# Side-chain replacements in a minibinder against a GIY-YIG nuclease family protein

The target is a GIY-YIG nuclease family protein from the Rhizobium/Agrobacterium group.

Target sequence: MTAFVYMMADKPRGVIYTGVTSDLAKRAWEHRNNVHEGYTSKYKAKNLVWSEIHPNIVLAIQREKSLKRYLREWKIRLIEGLNPTWMDLFERLDEIENVYSPHPKTKMWTDYN

Starting binder sequence: SEEERERRGRRILGDMLFKVWAITSAKEKGDPEEAEYYRNKAIALLVEFAEVIGLSEEDRQLLFEAIENL

In silico complex, binder last:
């Protein structure tokens, strides 16, 4: 089973939010719409700016913990290394249907293996 | 069926990872009581997930440690 580690932002070099999910499209949609069933925290960072696929869920959990402790500049470096314009990747989900596949078919801003 | 078991496992995984995110978010806010609340919920989901998917003892322990160490 696979999982995704991801980062949300409100603008380029703005507020950065890190998370982990089994369904990146659903999770990004929830952030954009402030919809979290049974959870009331709100996020202002609505743009999906970075993601990373993990075939091992333990590694995904550990990675999300680690990324939340990253210095802000290190998070910016990860984002800008693959997404230098901080493009909202949610707007591209229909064009890049394989982003959520456990079988990476298209290389984008995410690293996989 | 194996397909139904996989579907159930993915649903439980989704709920569990939501709780993992809630733990790490609570810790970022400096709210250890909220983090513990969601850790307990994530561990309950781990037990169900391990049984549904048939996780090995080793994989179950690794997952438990990953959640405990959040």

Every structure here is predicted, and every judgment about binding is drawn from those predictions rather than from experiment.

## Alanine 66 to isoleucine

Replacing alanine 66 with isoleucine in the binder's third helix gives a candidate that underperforms the start badly in silico. Ala66 only grazes target Val58, Ile61 and Gln62, and with isoleucine the model cannot place the binder reliably. There is probably too little room for a branched side chain. The start remains the working design.

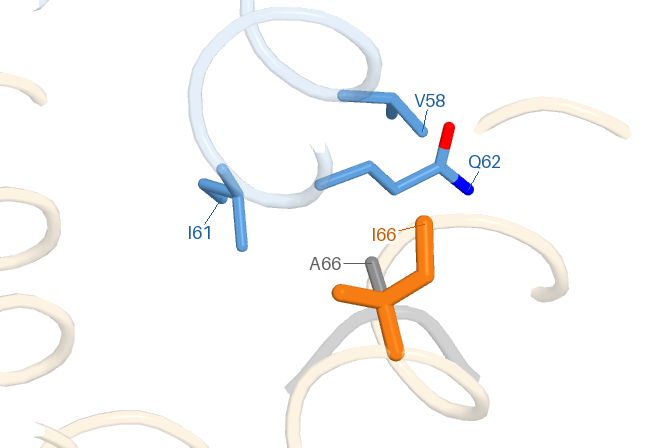
Alanine 66 (gray) to isoleucine (orange), overlaid on the earlier pose, with target Val58, Ile61 and Gln62 in blue. These views use one predicted model apiece and draw its polar contacts as dashes; the text goes by what most predictions agree on, which may be fewer bonds.

## Leucine 13 to proline, leucine 63 to tyrosine

With leucine 13 changed to proline and leucine 63 to tyrosine, the model finds binding far less likely. Leu13, in the first helix, rests on target Met1, Ser22 and Ile57, while Leu63, in the third, meets target Ile57 and Val58. No convincing complex emerges. Proline may disrupt the helix and tyrosine may crowd the patch, but the effects cannot be separated.

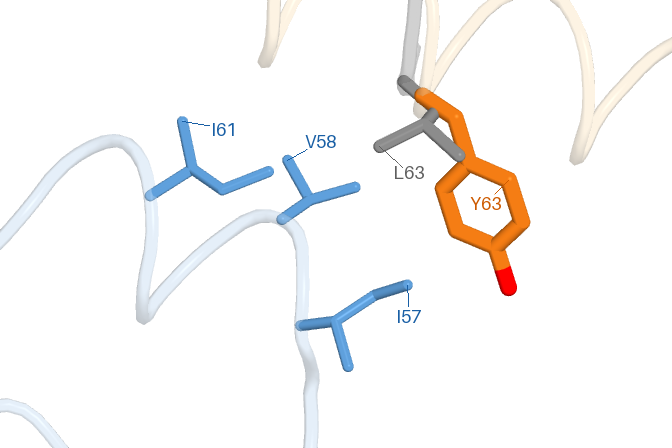
Leucine 63 to tyrosine, overlaid on the earlier pose beside target Ile57, Val58 and Ile61.

## Leucine 13 to phenylalanine, glutamate 34 to methionine

Taking leucine 13 to phenylalanine and glutamate 34 to methionine underperforms by a wide margin in silico. The ring may fit poorly against target Met1, Ser22 and Ile57, and methionine cannot reproduce the hydrogen bond from Glu34, in the second helix, to target Tyr39. Without a dependable pose, both explanations are tentative.

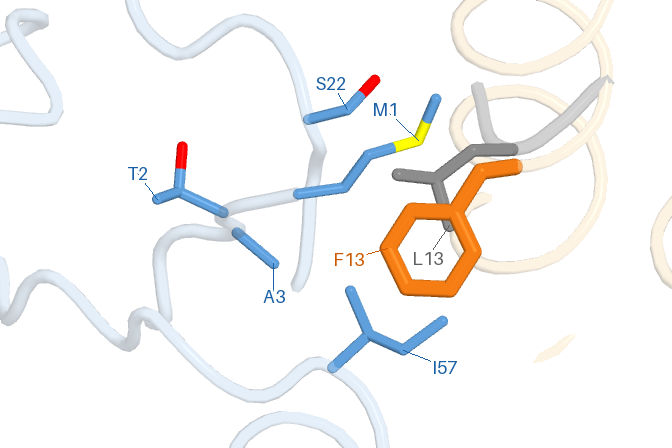
Leucine 13 to phenylalanine, overlaid on the earlier pose near target Met1, Ser22 and Ile57.

## Tryptophan 21 to threonine

Changing tryptophan 21 to threonine in the first helix makes the candidate far more likely to bind, by the model. The tryptophan lies against target Arg27, Tyr39 and Tyr43. Threonine instead meets the target's strand at Tyr17 and Gly19 and hydrogen-bonds to the backbone of target Val20.

A small polar side chain apparently lets the helix settle against that strand. Binder Arg10 loses its contact with target Met1, and binder Glu28 its salt bridge to target Lys68, but these seem affordable. This becomes the working design.

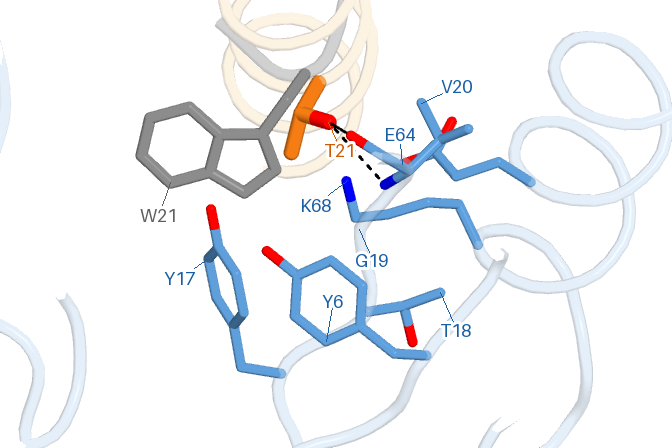
Tryptophan 21 to threonine, with target Tyr17, Thr18, Gly19 and Val20.

## Glutamate 28 to aspartate, leucine 63 to glutamine

The candidate carrying glutamate 28 to aspartate and leucine 63 to glutamine greatly underperforms in silico, and its placement is uncertain. Glu28, in the first helix, touches target Lys68 and pairs with target Lys75, which aspartate might not reach. Glutamine would put a polar amide against target Ile57 and Val58, plausibly a poor match for those hydrophobic side chains.

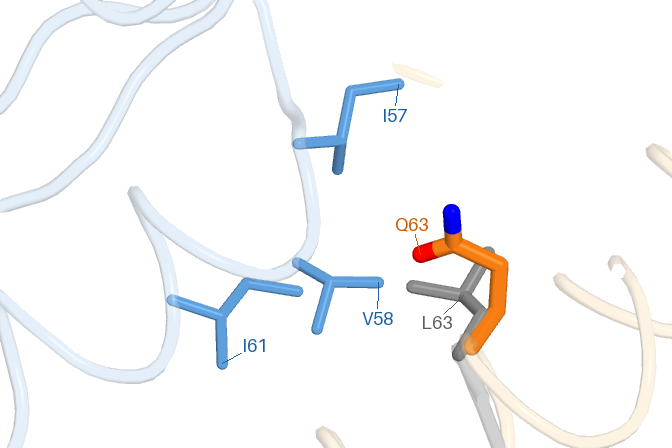
Leucine 63 to glutamine, overlaid on the earlier pose beside target Ile57, Val58 and Ile61.

## Alanine 22 to methionine, serine 25 to aspartate

Together, alanine 22 to methionine and serine 25 to aspartate outperform the working design in silico. Both sit in the first helix. Ser25 hydrogen-bonds to target Lys68, whereas aspartate forms salt bridges with target Lys42 and Lys68 and both touches and hydrogen-bonds to target Tyr17. Ala22 has no consistent partner, and methionine only brushes target Tyr17 and Lys42. The contacts suggest that the carboxylate matters more, although this pair does not isolate it. Both replacements are carried forward.

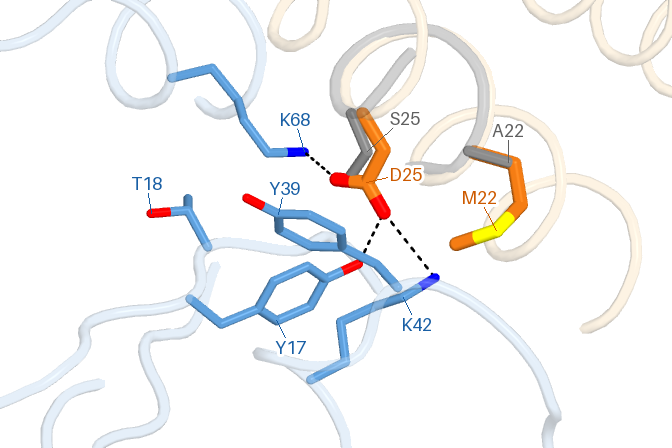
Serine 25 to aspartate and alanine 22 to methionine, with target Tyr17, Tyr39, Lys42 and Lys68.

## Glycine 14 to aspartate, lysine 29 to alanine

Replacing glycine 14 with aspartate and lysine 29 with alanine, again in the first helix, raises the modelled likelihood of binding. Gly14 hardly reaches target Ser22 and Arg27. Aspartate makes hydrogen bonds involving backbone with both, plus salt bridges to target Lys26 and Arg27, though it sits near the like charge of target Glu30.

Ala29 rests on target Tyr39, where lysine has no lasting contact. Binder Met22, Glu28 and Glu34 also engage target Tyr43, Lys42 and Tyr39, respectively. The gain could come from either site, or from removing a flexible glycine from the helix. Both replacements join the working design.

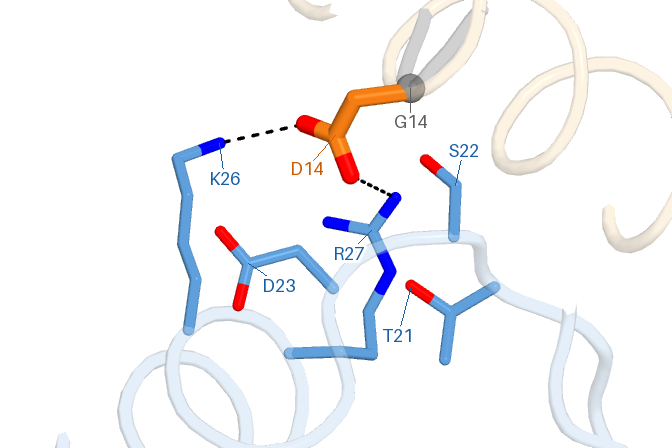
Glycine 14 to aspartate, with target Ser22, Lys26 and Arg27.

## Aspartate 14 to tryptophan, isoleucine 53 to methionine

Aspartate 14 to tryptophan with isoleucine 53 to methionine performs about level with the working design in silico. The indole gives up the salt bridges and spreads across target Asp23, Lys26, Arg27 and Glu30. In the second helix, methionine loses Ile53's contact with target Met1. Broad packing may compensate for charge pairing at position 14, but neither replacement is kept.

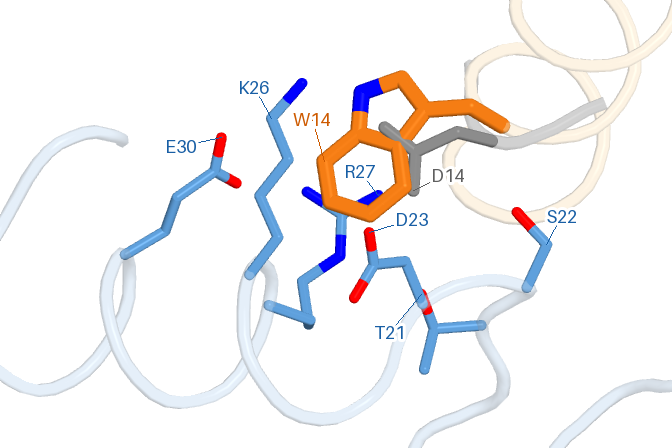
Aspartate 14 to tryptophan, with target Asp23, Lys26, Arg27 and Glu30.

## Aspartate 14 to glutamate

Lengthening aspartate 14 to glutamate leaves the candidate about as likely to bind, by the model. Glutamate retains the salt bridge to target Arg27, loses the one to Lys26, and hydrogen-bonds to target Thr21 and Ser22. Target Glu30 is still close. The site seems to accept either acid, and Asp14 stays.

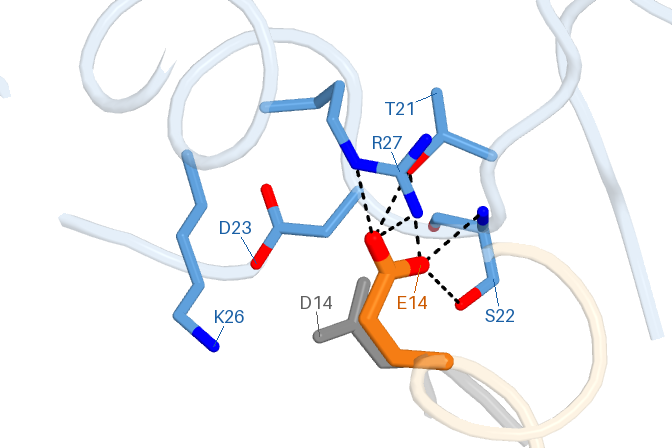
Aspartate 14 to glutamate, with target Thr21, Ser22, Lys26 and Arg27.

## Aspartate 14 to glutamine, alanine 66 to tryptophan

When aspartate 14 goes to glutamine and alanine 66 to tryptophan, predicted binding becomes much less likely, and the model settles on no trustworthy arrangement. Glutamine removes the charge facing target Lys26 and Arg27, but uncharged tryptophan is tolerated there. Bulk at position 66, next to target Val58 and Ile61, is the likelier cause, given the isoleucine result.

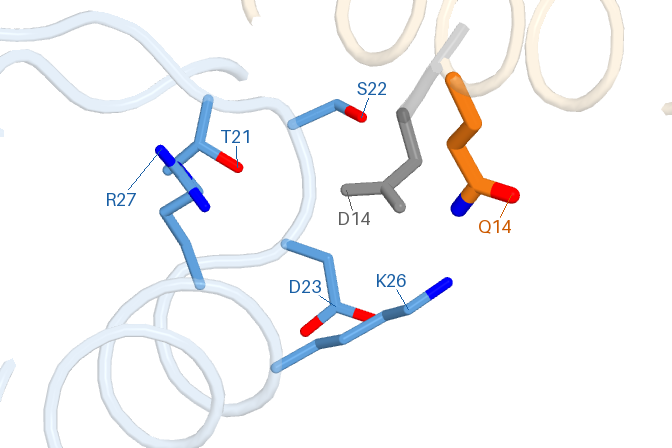
Aspartate 14 to glutamine, with target Ser22, Lys26 and Arg27.

## Leucine 13 to histidine, aspartate 25 to isoleucine

Combining leucine 13 to histidine with aspartate 25 to isoleucine underperforms heavily in silico. Histidine would bring a polar ring to target Met1 and Ile57, while isoleucine cannot supply aspartate's hydrogen bond to target Tyr17 or its salt bridge to Lys68. The predicted complex is too uncertain to show which matters more.

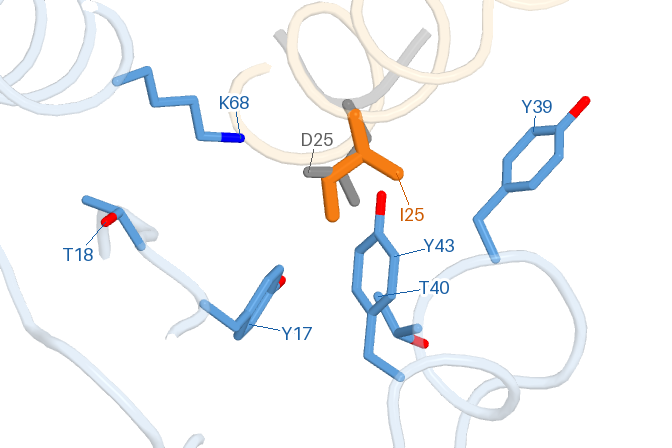
Aspartate 25 to isoleucine, with target Tyr17, Tyr39, Tyr43 and Lys68.

## Aspartate 25 to leucine

On its own, aspartate 25 to leucine makes binding far less likely, by the model. Leucine nestles among target Tyr17, Tyr39 and Tyr43, but the hydrogen bond to Tyr17 and salt bridge to target Lys68 disappear. Binder Glu28 also loses its pairing with target Lys42. Despite its aromatic surroundings, this site appears to value polar interactions above hydrophobic packing.

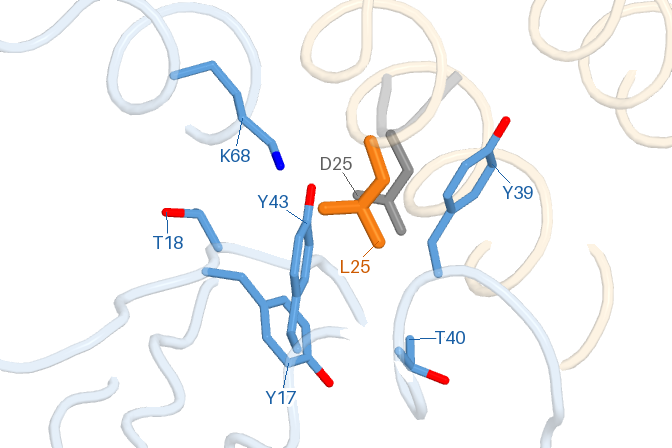
Aspartate 25 to leucine, with target Tyr17, Tyr39, Tyr43 and Lys68.

## Glutamate 28 to aspartate

Shortening glutamate 28 to aspartate makes little difference in silico. The salt bridge to target Lys42 gives way to a glancing contact with target Lys68, and binder Asp25 picks up target Tyr39. That bridge seems dispensable, which casts suspicion on Gln63 in the earlier pair, although the surrounding sequence has since changed. The working design keeps Glu28.

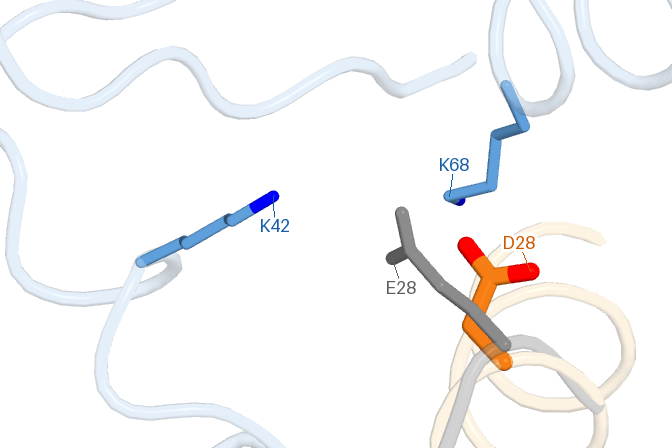
Glutamate 28 to aspartate, with target Lys42 and Lys68.

## Isoleucine 53 to leucine, alanine 66 to tyrosine

A candidate with isoleucine 53 to leucine and alanine 66 to tyrosine strongly underperforms in silico. Leucine preserves the contact with target Met1, and tyrosine presses against target Val58 and Gln62. Elsewhere, binder Val20 parts from target Val20, and binder Glu28 loses its bridge to target Lys42. The ring may be shifting the first helix out of position, consistent with the other enlargements of Ala66, though Leu53 could contribute.

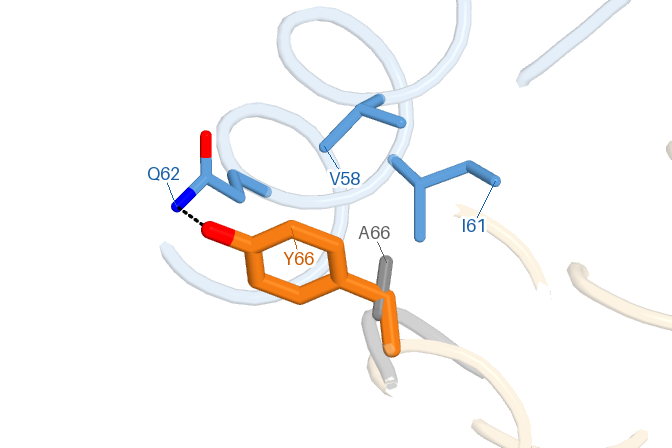
Alanine 66 to tyrosine, with target Val58, Ile61 and Gln62.

## Leucine 17 to tyrosine, threonine 21 to tryptophan

Changing leucine 17 to tyrosine and threonine 21 back to tryptophan sharply lowers the modelled chance of binding, with no reliable docking. Binder Leu17 fits against target Thr21, Ser22 and Ile61. One turn along, binder Thr21 hydrogen-bonds to the backbone of target Val20. Two large rings probably prevent this close approach to the strand.

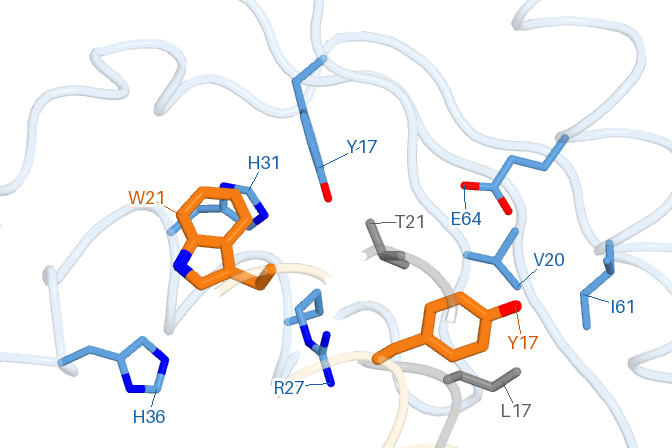
Leucine 17 to tyrosine and threonine 21 to tryptophan, with target Tyr17, Val20, Arg27 and Ile61.

## Aspartate 25 to isoleucine, alanine 26 to leucine

Aspartate 25 to isoleucine, now paired with alanine 26 to leucine, underperforms severely in silico. Isoleucine lies against target Tyr17 and Tyr43 without aspartate's polar bonds. Ala26 skims target Tyr39, while leucine there finds no regular partner, and binder Phe18 and Met22 both lose target Tyr43. The resemblance to the Leu25 candidate points to the missing polar group.

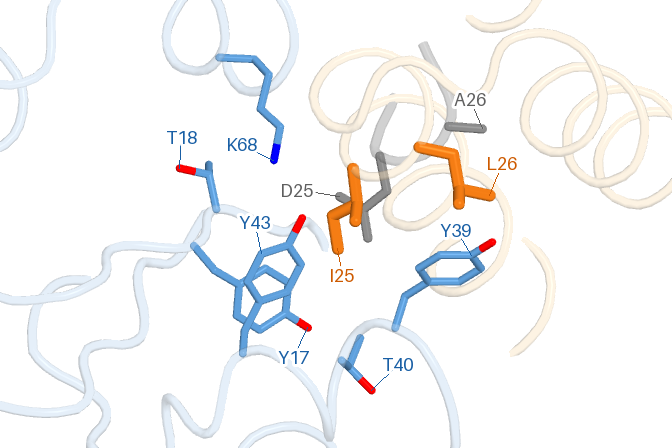
Aspartate 25 to isoleucine and alanine 26 to leucine, with target Tyr17, Tyr39, Tyr43 and Lys68.

## Leucine 13 to lysine, glutamate 34 to tyrosine

With leucine 13 changed to lysine and glutamate 34 to tyrosine, the model rates binding about equally likely. Lysine keeps contact with target Ser22 and Ile57 but loses Met1, and tyrosine leans on target Tyr39 as glutamate does. Lysine's flexible hydrocarbon stem may stand in for leucine in a way that rings cannot. The working design is unchanged.

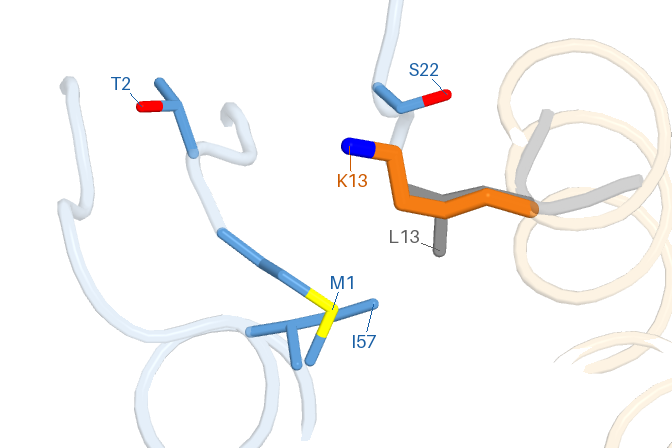
Leucine 13 to lysine, with target Met1, Ser22 and Ile57.

## The resulting design and what the predictions favor

The best design overall carries tryptophan 21 to threonine, alanine 22 to methionine, serine 25 to aspartate, glycine 14 to aspartate and lysine 29 to alanine. By the model, it is far more likely to bind than the start, and its interface is predicted with confidence.

Final binder sequence: SEEERERRGRRILDDMLFKVTMITDAKEAGDPEEAEYYRNKAIALLVEFAEVIGLSEEDRQLLFEAIENL

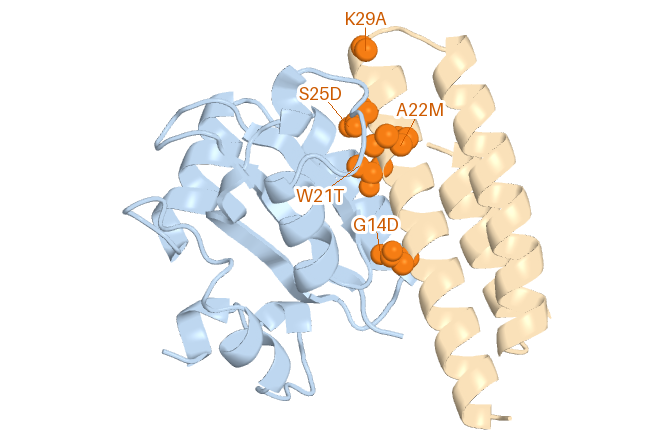
The whole final complex, with the target pale blue, the binder pale orange and side chains that differ from the start as orange spheres.

The binder's first helix carries most of the interface. The predictions most clearly favor a small hydrogen-bonding residue, threonine, at position 21 against the target's strand, and aspartate over a hydrophobic residue at 25, beside target Tyr17 and Lys68. Position 14 is more permissive, accepting either acid or, in one pairing, tryptophan, and 28 takes either acid.

Around these, binder Leu13, Leu17 and Val20 cover the surface near target Ile57 and Ile61, Phe18 and Met22 meet target Tyr43, and Ala29 meets target Tyr39. Binder Thr24 hydrogen-bonds to target Glu64 and Lys68, though it is never varied.

On the third helix, the predictions favor keeping position 66 small and, less certainly, keeping leucine at 63. They argue against tryptophan at 21, aliphatic side chains at 25 and bulk at 66. Rings at 13 or 17 also look unfavorable, but that evidence comes only from paired replacements.